# Substitutions in a minibinder against a TIGR00725 family protein

The binder covered a largely hydrophobic surface of a TIGR00725 family protein, formed by strands, neighbouring helices and loops, with basic side chains at its margins. All structures and binding effects were computed from modelled interfaces rather than measured.

Target sequence: MRKVIVSIIGPSQPSKEVAETAYQVGKLVGARGWVLLSGGRTGVAEWASRGAKESGGLTVGVLPEATPESANPYIDIAIPSGMHEARNFIVVNAADAVIAIGTSFGTISEMAMALRIGKFMVGLHIPKPFILPVREVDSPEEAVSIVAEYLEGRKR

Starting binder, 92 residues: MSEEERREEKEEEKKKLRGLFGDVFKSFVAFSRSLAEMQDELDRGELDVKEPLSEEDREALREILKNIPRDLRELFREFLESYAEEYRKIDQ

Predicted starting complex, target first:
């Protein structure tokens, strides 16, 4: 009965290419009827949230501050945490799967958290070589398709 | 550096660390209250959203909110372990 929850992680100041990828992933997540979860702020989170909203998806943000004012305009449900960077653990752990788009120190820390807890994760725009064993895919369509296949396998 | 100056530095460092603990603890309590309030609002259908949530949306949001208290306890436990270790180091 409940919808799939997918977390999107990525830089707050992405390149145009990374931002476009985030937007396309968001559209595909929303089109599948999945809930998009993020840190609720700028950059990849904002572009992905915009994409999901355009496809009719629910967007949820776990914000660093204790109030909702910093949420990007495409967040339907803001969860203010007051935990700042520590809330990133919640963003990663609350999801059924994670899609990482691009890299930054913040994103790398979230990737490490996902790997440590065994959370299913795929990555787009991951530099090579990369210090973490992130499963890289080549397109937004592939990322969402692989997540869907993983989640179907869990039902079995 | 005198023995007395060394003791003053340790006490000042401990004071800063205790202040940090208080701030983090208050943040955990505040977040826990906010989550409980949001869960109550969701259950009563009073959550402030522009468009009504479908039942499937409500169930997904309920799942997100249900899991956060566990994650928060994990984070706080890790914080306590780090705090205790750092506090002990000051006396060494």
């Amino acid at each position: 009965m409940r919808k799939v929850i997918v977390s999107i992680i990525g830089p707050s100041q992405p390149s145009k290419e990374v931002a476009e990828t985030a937007y396309q992933v968001g559209k595909l997540v929303g089109a599948r009827g999945w809930v998009l979860l993020s840190g609720g702020r700028t950059g990849v989170a904002e572009w992905a949230s915009r994409g999901a909203k355009e496809s009719g998806g629910l967007t949820v943000g776990v914000l660093p501050e204790a109030t909702p004012e910093s949420a990007n305009p495409y967040i339907d449900i803001a969860i203010p945490s007051g935990m700042h960077e520590a809330r990133n653990f919640i963003v990663v752990n609350a999801a059924d799967a994670v899609i990482a788009i691009g890299t930054s120190f913040g994103t790398i820390s979230e990737m490490a958290m996902a790997l440590r807890i065994g959370k299913f994760m795929v990555g787009l725009h991951i530099p090579k070589p990369f210090i973490l064993p992130v499963r890289e895919v080549d397109s937004p369509e592939e990322a969402v398709s692989i997540v869907a296949e993983y989640l179907e396998g869990r039902k079995r | 550096m005198s023995e007395e100056e060394r003791r003053e530095e340790k006490e000042e460092e401990k004071k800063k660390l205790r202040g940090l603990f208080g701030d983090v603890f208050k943040s955990f309590v505040a977040f826990s209250r906010s989550l409980a309030e949001m869960q109550d609002e969701l259950d009563r259908g009073e959550l402030d959203v522009k468009e009504p949530l479908s039942e499937e949306d409500r169930e997904a949001l309920r799942e997100i909110l249900k899991n956060i208290p566990r994650d928060l306890r994990e984070l706080f436990r890790e914080f306590l372990e780090s705090y205790a270790e750092e506090y002990r180091k000051i006396d060494q």

Initially, the binder's first helix lay against target I79, S81, M83 and I90. Its second helix ran from target R2 and K3, across I5 and V60, to F89, N93 and R116.

## S27G, F31E, S54L and E78L

This design underperformed the starting binder by a wide margin in silico, and could not be placed reliably on the target. Binder F31, in the first helix, had rested against target I79, S81, M83 and I90, a greasy site probably ill suited to glutamate. Binder E78 had formed a salt bridge with target R116, which leucine cannot make, while S27 and S54 had been peripheral. No substitution could be blamed individually.

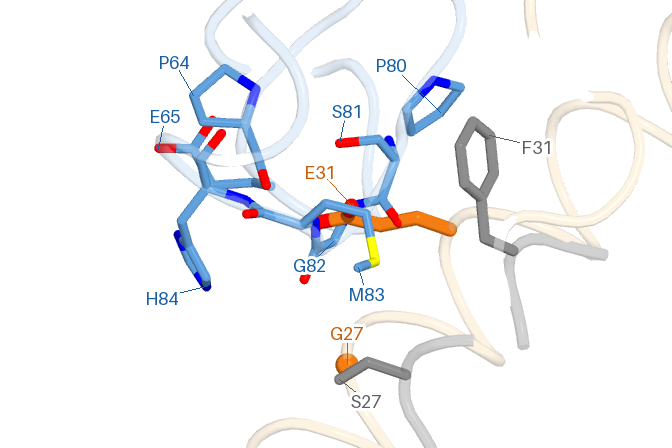
F31E and S27G near target P80, S81, G82 and M83, with the variant laid onto the earlier pose, old side chains in gray, new ones in orange and target residues in blue. Here and below, any dashes link polar atoms that lie close in one sampled model; only those that persist from model to model count as bonds in the text.

## F31Q and A60L

The pair came out far behind the starting binder in the prediction, again without a dependable binding position. Glutamine is uncharged but still a polar substitute for the ring of F31. Binder A60, in the second helix, had touched target I5, where leucine may also have been too bulky.

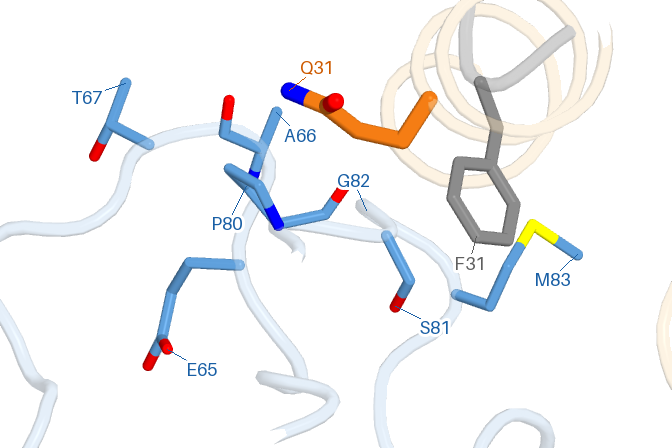
F31Q, laid onto the earlier pose, near target P80, S81, G82 and M83.

## S34R and I68V

These substitutions were predicted to be harmful together, and the starting binder remained the best design so far. Binder S34 had only grazed target P80, and I68 had met target I90. The variant's placement was uncertain, so contacts could not explain the loss.

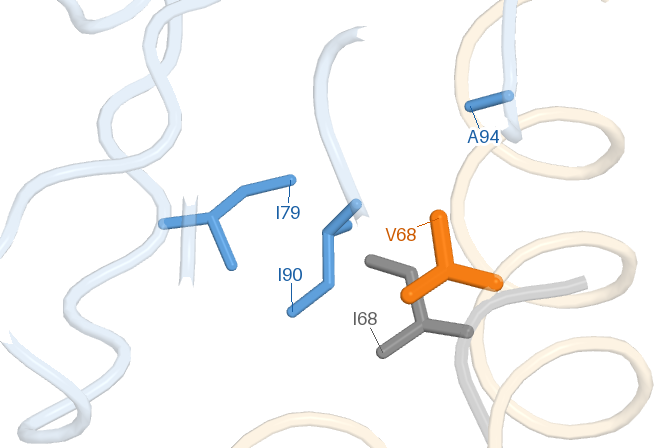
I68V beside target I79, I90 and A94.

## S34R, L61V, E63Q and E74K

This design outperformed the starting binder in silico, and all four substitutions were carried forward. Binder R34 lay against target A66 and P80 and hydrogen-bonded to the backbone of P80 and S81, which arginine's length and donor groups allow. In the second helix, V61 retained the contact with target I77, Q63 kept target R2 but lost I5, and K74 gave up a faint touch on target F89.

Elsewhere, binder K50 gained a hydrogen bond to the backbone of target P73, and L53 and L65 reached target I77 and I79, respectively, although F31 lost I90. Since S34R had also appeared in a losing design, the gain could not be assigned to it alone.

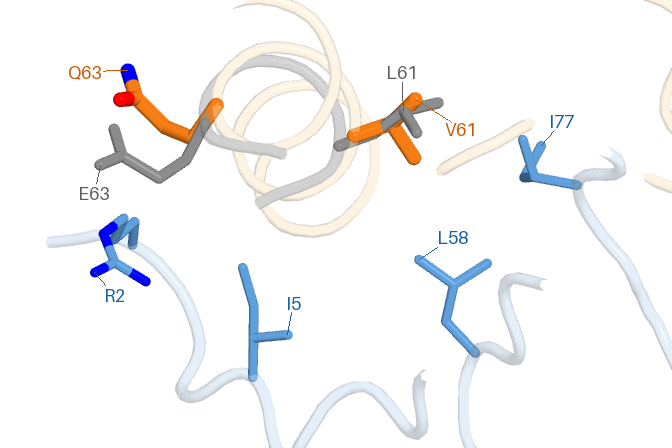
E63Q and L61V near target R2, I5, L58 and I77.

## D48S and E56Y

The design was predicted to bind more weakly than the best design so far. Binder loop residue 48 lost its marginal contact with target D76. Y56 still touched target K3, but lacked the negative charge that had complemented this lysine. Binder F31 and V49 also lost target P80 and I77, respectively, so the cost may have been spread out.

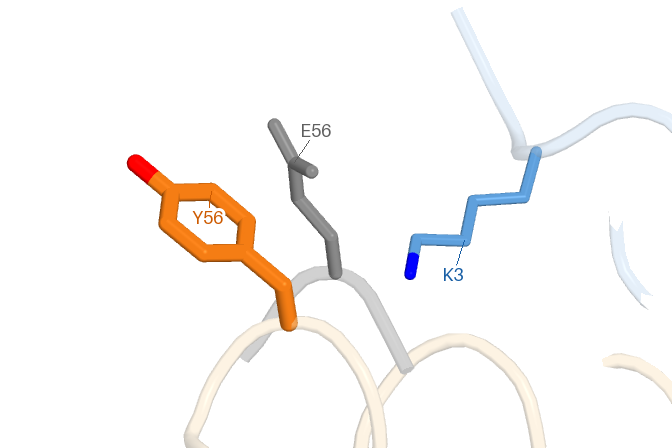
E56Y beside target K3.

## R34K and E78D

These conservative substitutions were predicted to be harmless but brought no gain, and were not kept. Binder K34 stayed against target P80 without arginine's backbone hydrogen bonds or its contact with A66, suggesting that these were dispensable. Neither acid at binder position 78 engaged the target consistently.

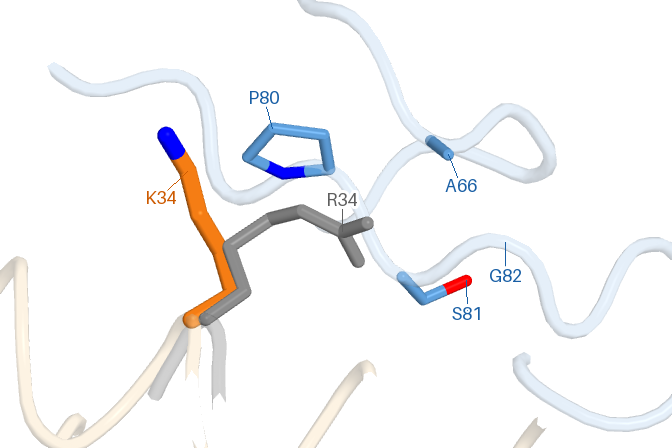
R34K near target A66, P80, S81 and G82.

## F28I, R34L, M38W and I64P

The combination fell far behind the best design so far in the prediction, with no reliable placement. In the first helix, binder F28, R34 and M38 had contacted target M83, P80 and I79, respectively. Binder I64 had covered target I5 and V60, and proline there probably disrupted the second helix, although its effect was not isolated.

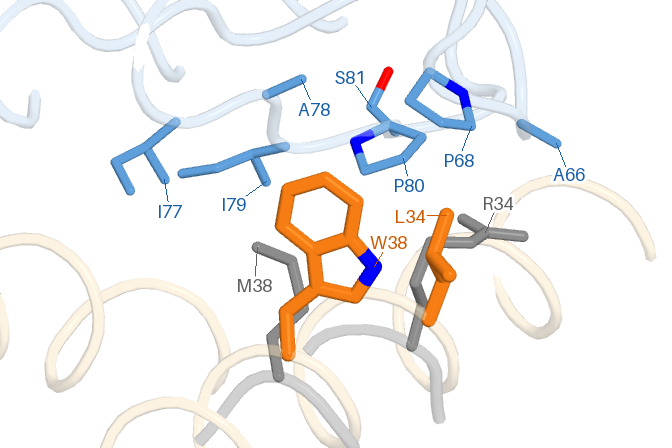
R34L and M38W, laid onto the earlier pose, near target A66, I79 and P80.

## P69S and D71A

This pair was predicted to bind much more tightly and became the best design so far. Binder D71 had hydrogen-bonded to target N93. Alanine gave up that bond but stayed against N93 and added target I90, plausibly by removing a charge from the edge of a hydrophobic patch.

Binder residue 69 had no persistent target contact before or after, but replacing proline may have regularised the second helix. Nearby, binder N67 gained a hydrogen bond to the backbone of target A94 and K74 reached target F89, while L65 loosened from target I79. Either substitution could have driven the improvement.

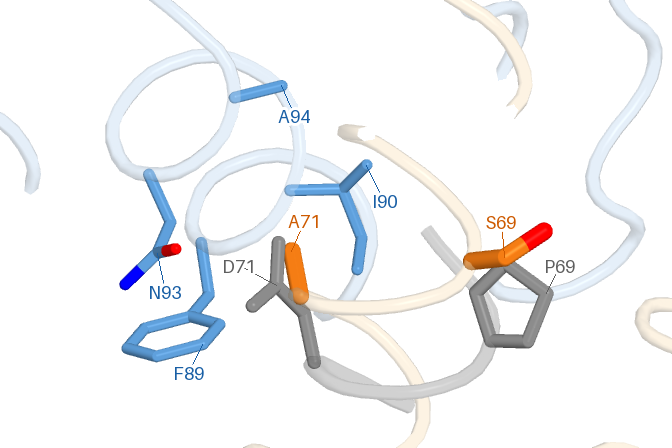
D71A and P69S near target F89, I90, N93 and A94.

## L72D and L75N

The design underperformed the best design so far severely in silico. In the second helix, binder L72 had contacted target M83 and I90, and L75 had covered target F89. Their short, polar replacements only brushed M83 and I90, respectively, and the salt bridge from binder E78 to target R116 disappeared. Poorer coverage of this hydrophobic patch was the likely cause.

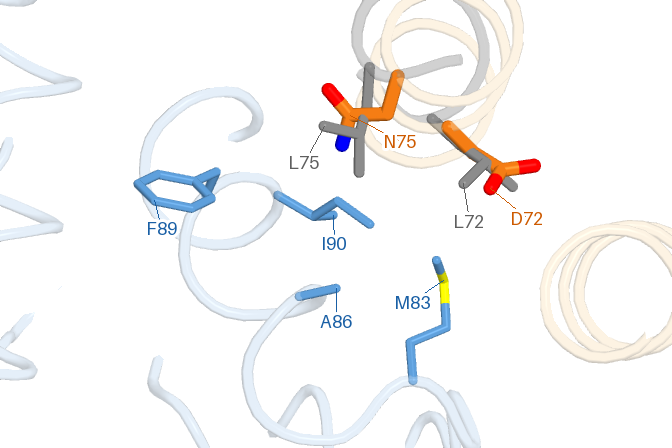
L75N and L72D near target M83, A86, F89 and I90.

## F31W and L75E

These substitutions were also predicted to be very harmful. Binder W31 retained target S81 and M83 but lost I79 and P80, suggesting that a larger ring fitted less well. Binder E75 scarcely reached target F89, and neighbouring A71, L72 and K74 lost contacts too. Both positions had featured in earlier large losses, so either could have been responsible.

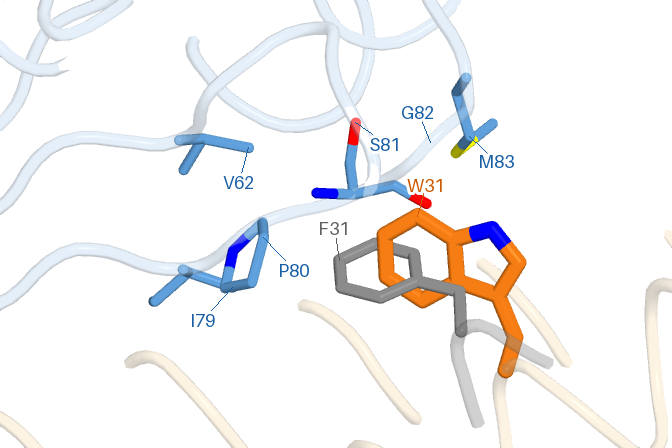
F31W near target I79, P80, S81 and M83.

## R34K and E78D with S69 and A71 present

On this newer background, the pair again came out level in the prediction and was left behind. Binder R34 now only grazed target P80, whereas lysine sat against it. The shorter D78 lost the salt bridge to target R116, which suggested that the bridge was not essential.

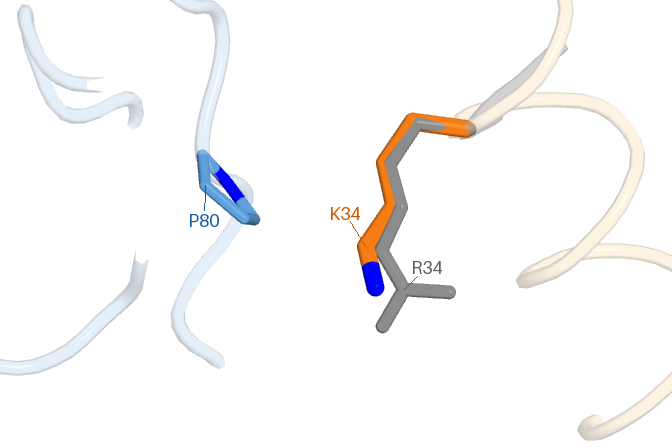
R34K beside target P80.

## I64F and I68F

The design was predicted to bind far more weakly than the best design so far. Binder F64 kept target I5 and V60 and traded V35 for L37 and I79, while F68 added target V62 and A94 to I90. However, binder D57, Q63 and N67 lost their interactions with target L58, R2 and the A94 backbone, respectively. The rings may have been too large for the second helix to seat properly.

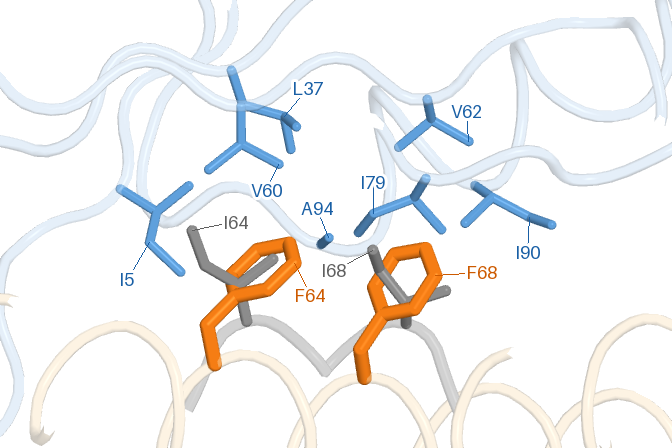
I64F and I68F among target I5, L37, V60, V62, I79, I90 and A94.

## L65M and L72R

This pair performed about as well as the best design so far in silico and was not adopted. Binder residue 65 remained marginal to target I79. Binder R72 lost target M83 and only skimmed I90, while F31 lost target I79. Binder L75 gained target A86 and I90, perhaps compensating. Position 72 therefore did not strictly require leucine, at least with L75 intact.

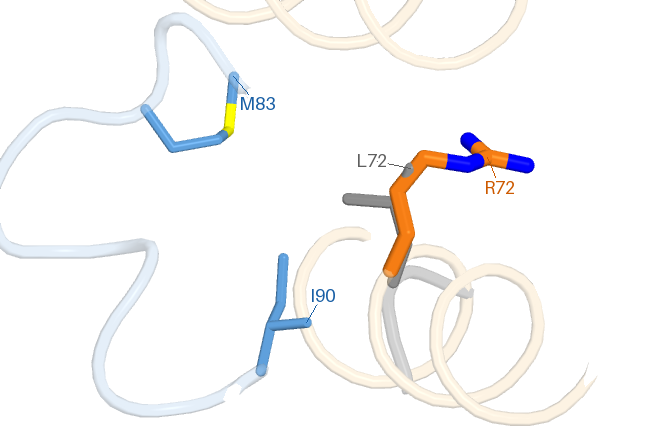
L72R near target M83 and I90.

## R34K and E56P

The substitutions were predicted to be neutral and were not retained. Binder K34 again settled against target P80. Residue 56 made little contact with target K3 as either glutamate or proline, and its location near the start of the second helix may explain why proline was tolerated.

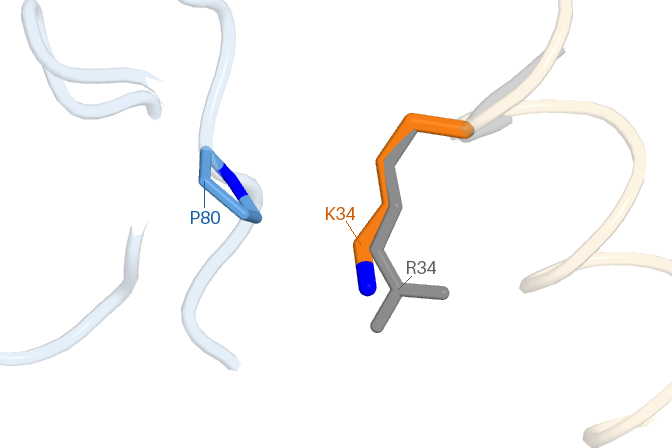
R34K next to target P80.

## R34W and I64M

This design came out behind the best design so far in the prediction. Binder W34 reached target I79 and P80, but M38 lost I79, as though displaced. Binder M64 added target L37 to I5, V35 and V60, yet flexible methionine may have fitted less snugly than isoleucine. The contacts did not settle which substitution was costly.

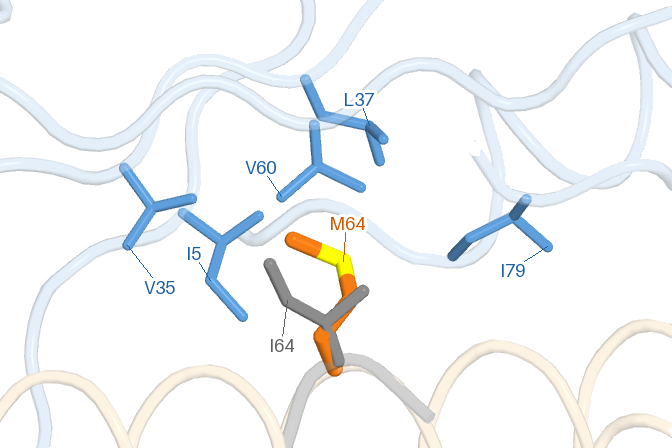
I64M among target I5, V35, L37, V60 and I79.

## N67A and I68V

The pair outperformed the best design so far in silico and was kept. Binder A67 stayed against target A94 without asparagine's hydrogen bond, and V68 still met target I90. Smaller side chains may have let the second helix settle differently: binder E56 took over the salt bridge to target K3 from D57, and Q63 hydrogen-bonded to the K3 backbone. I68V had earlier been part of a losing design, so any benefit may depend on its surroundings.

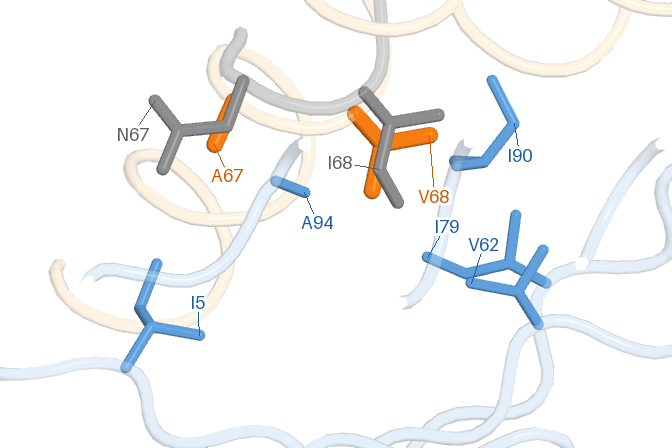
I68V and N67A near target I79, I90 and A94.

## What the predictions favor

This last design was the best overall, combining S34R, L61V, E63Q, N67A, I68V, P69S, D71A and E74K. It came out far ahead of the starting binder in the prediction, with a confidently modelled interface.

Final binder: MSEEERREEKEEEKKKLRGLFGDVFKSFVAFSRRLAEMQDELDRGELDVKEPLSEEDREAVRQILKAVSRALRKLFREFLESYAEEYRKIDQ

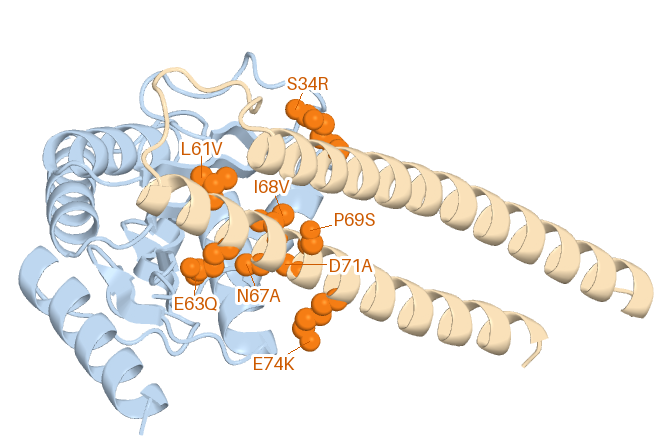
The final complex, with the target in pale blue, the binder in pale orange and side chains that differ from the start as orange spheres.

The predictions favor hydrophobic side chains of well-matched size at the core: binder F31 against target I79, P80, S81 and M83, I64 against target I5, L37 and V60, and L75 against target F89. Facing target I90, N93 and A94, they favor small nonpolar residues, namely A67, V68 and A71, even at the expense of hydrogen bonds. The margins appear more permissive, accepting arginine or lysine at binder position 34 and either acid at 78.

The changes to avoid, judged from designs that always combined substitutions, are polar residues at binder positions 31 and 75, tryptophan at 31, aromatic rings at 64 and 68, and proline in the middle of the second helix.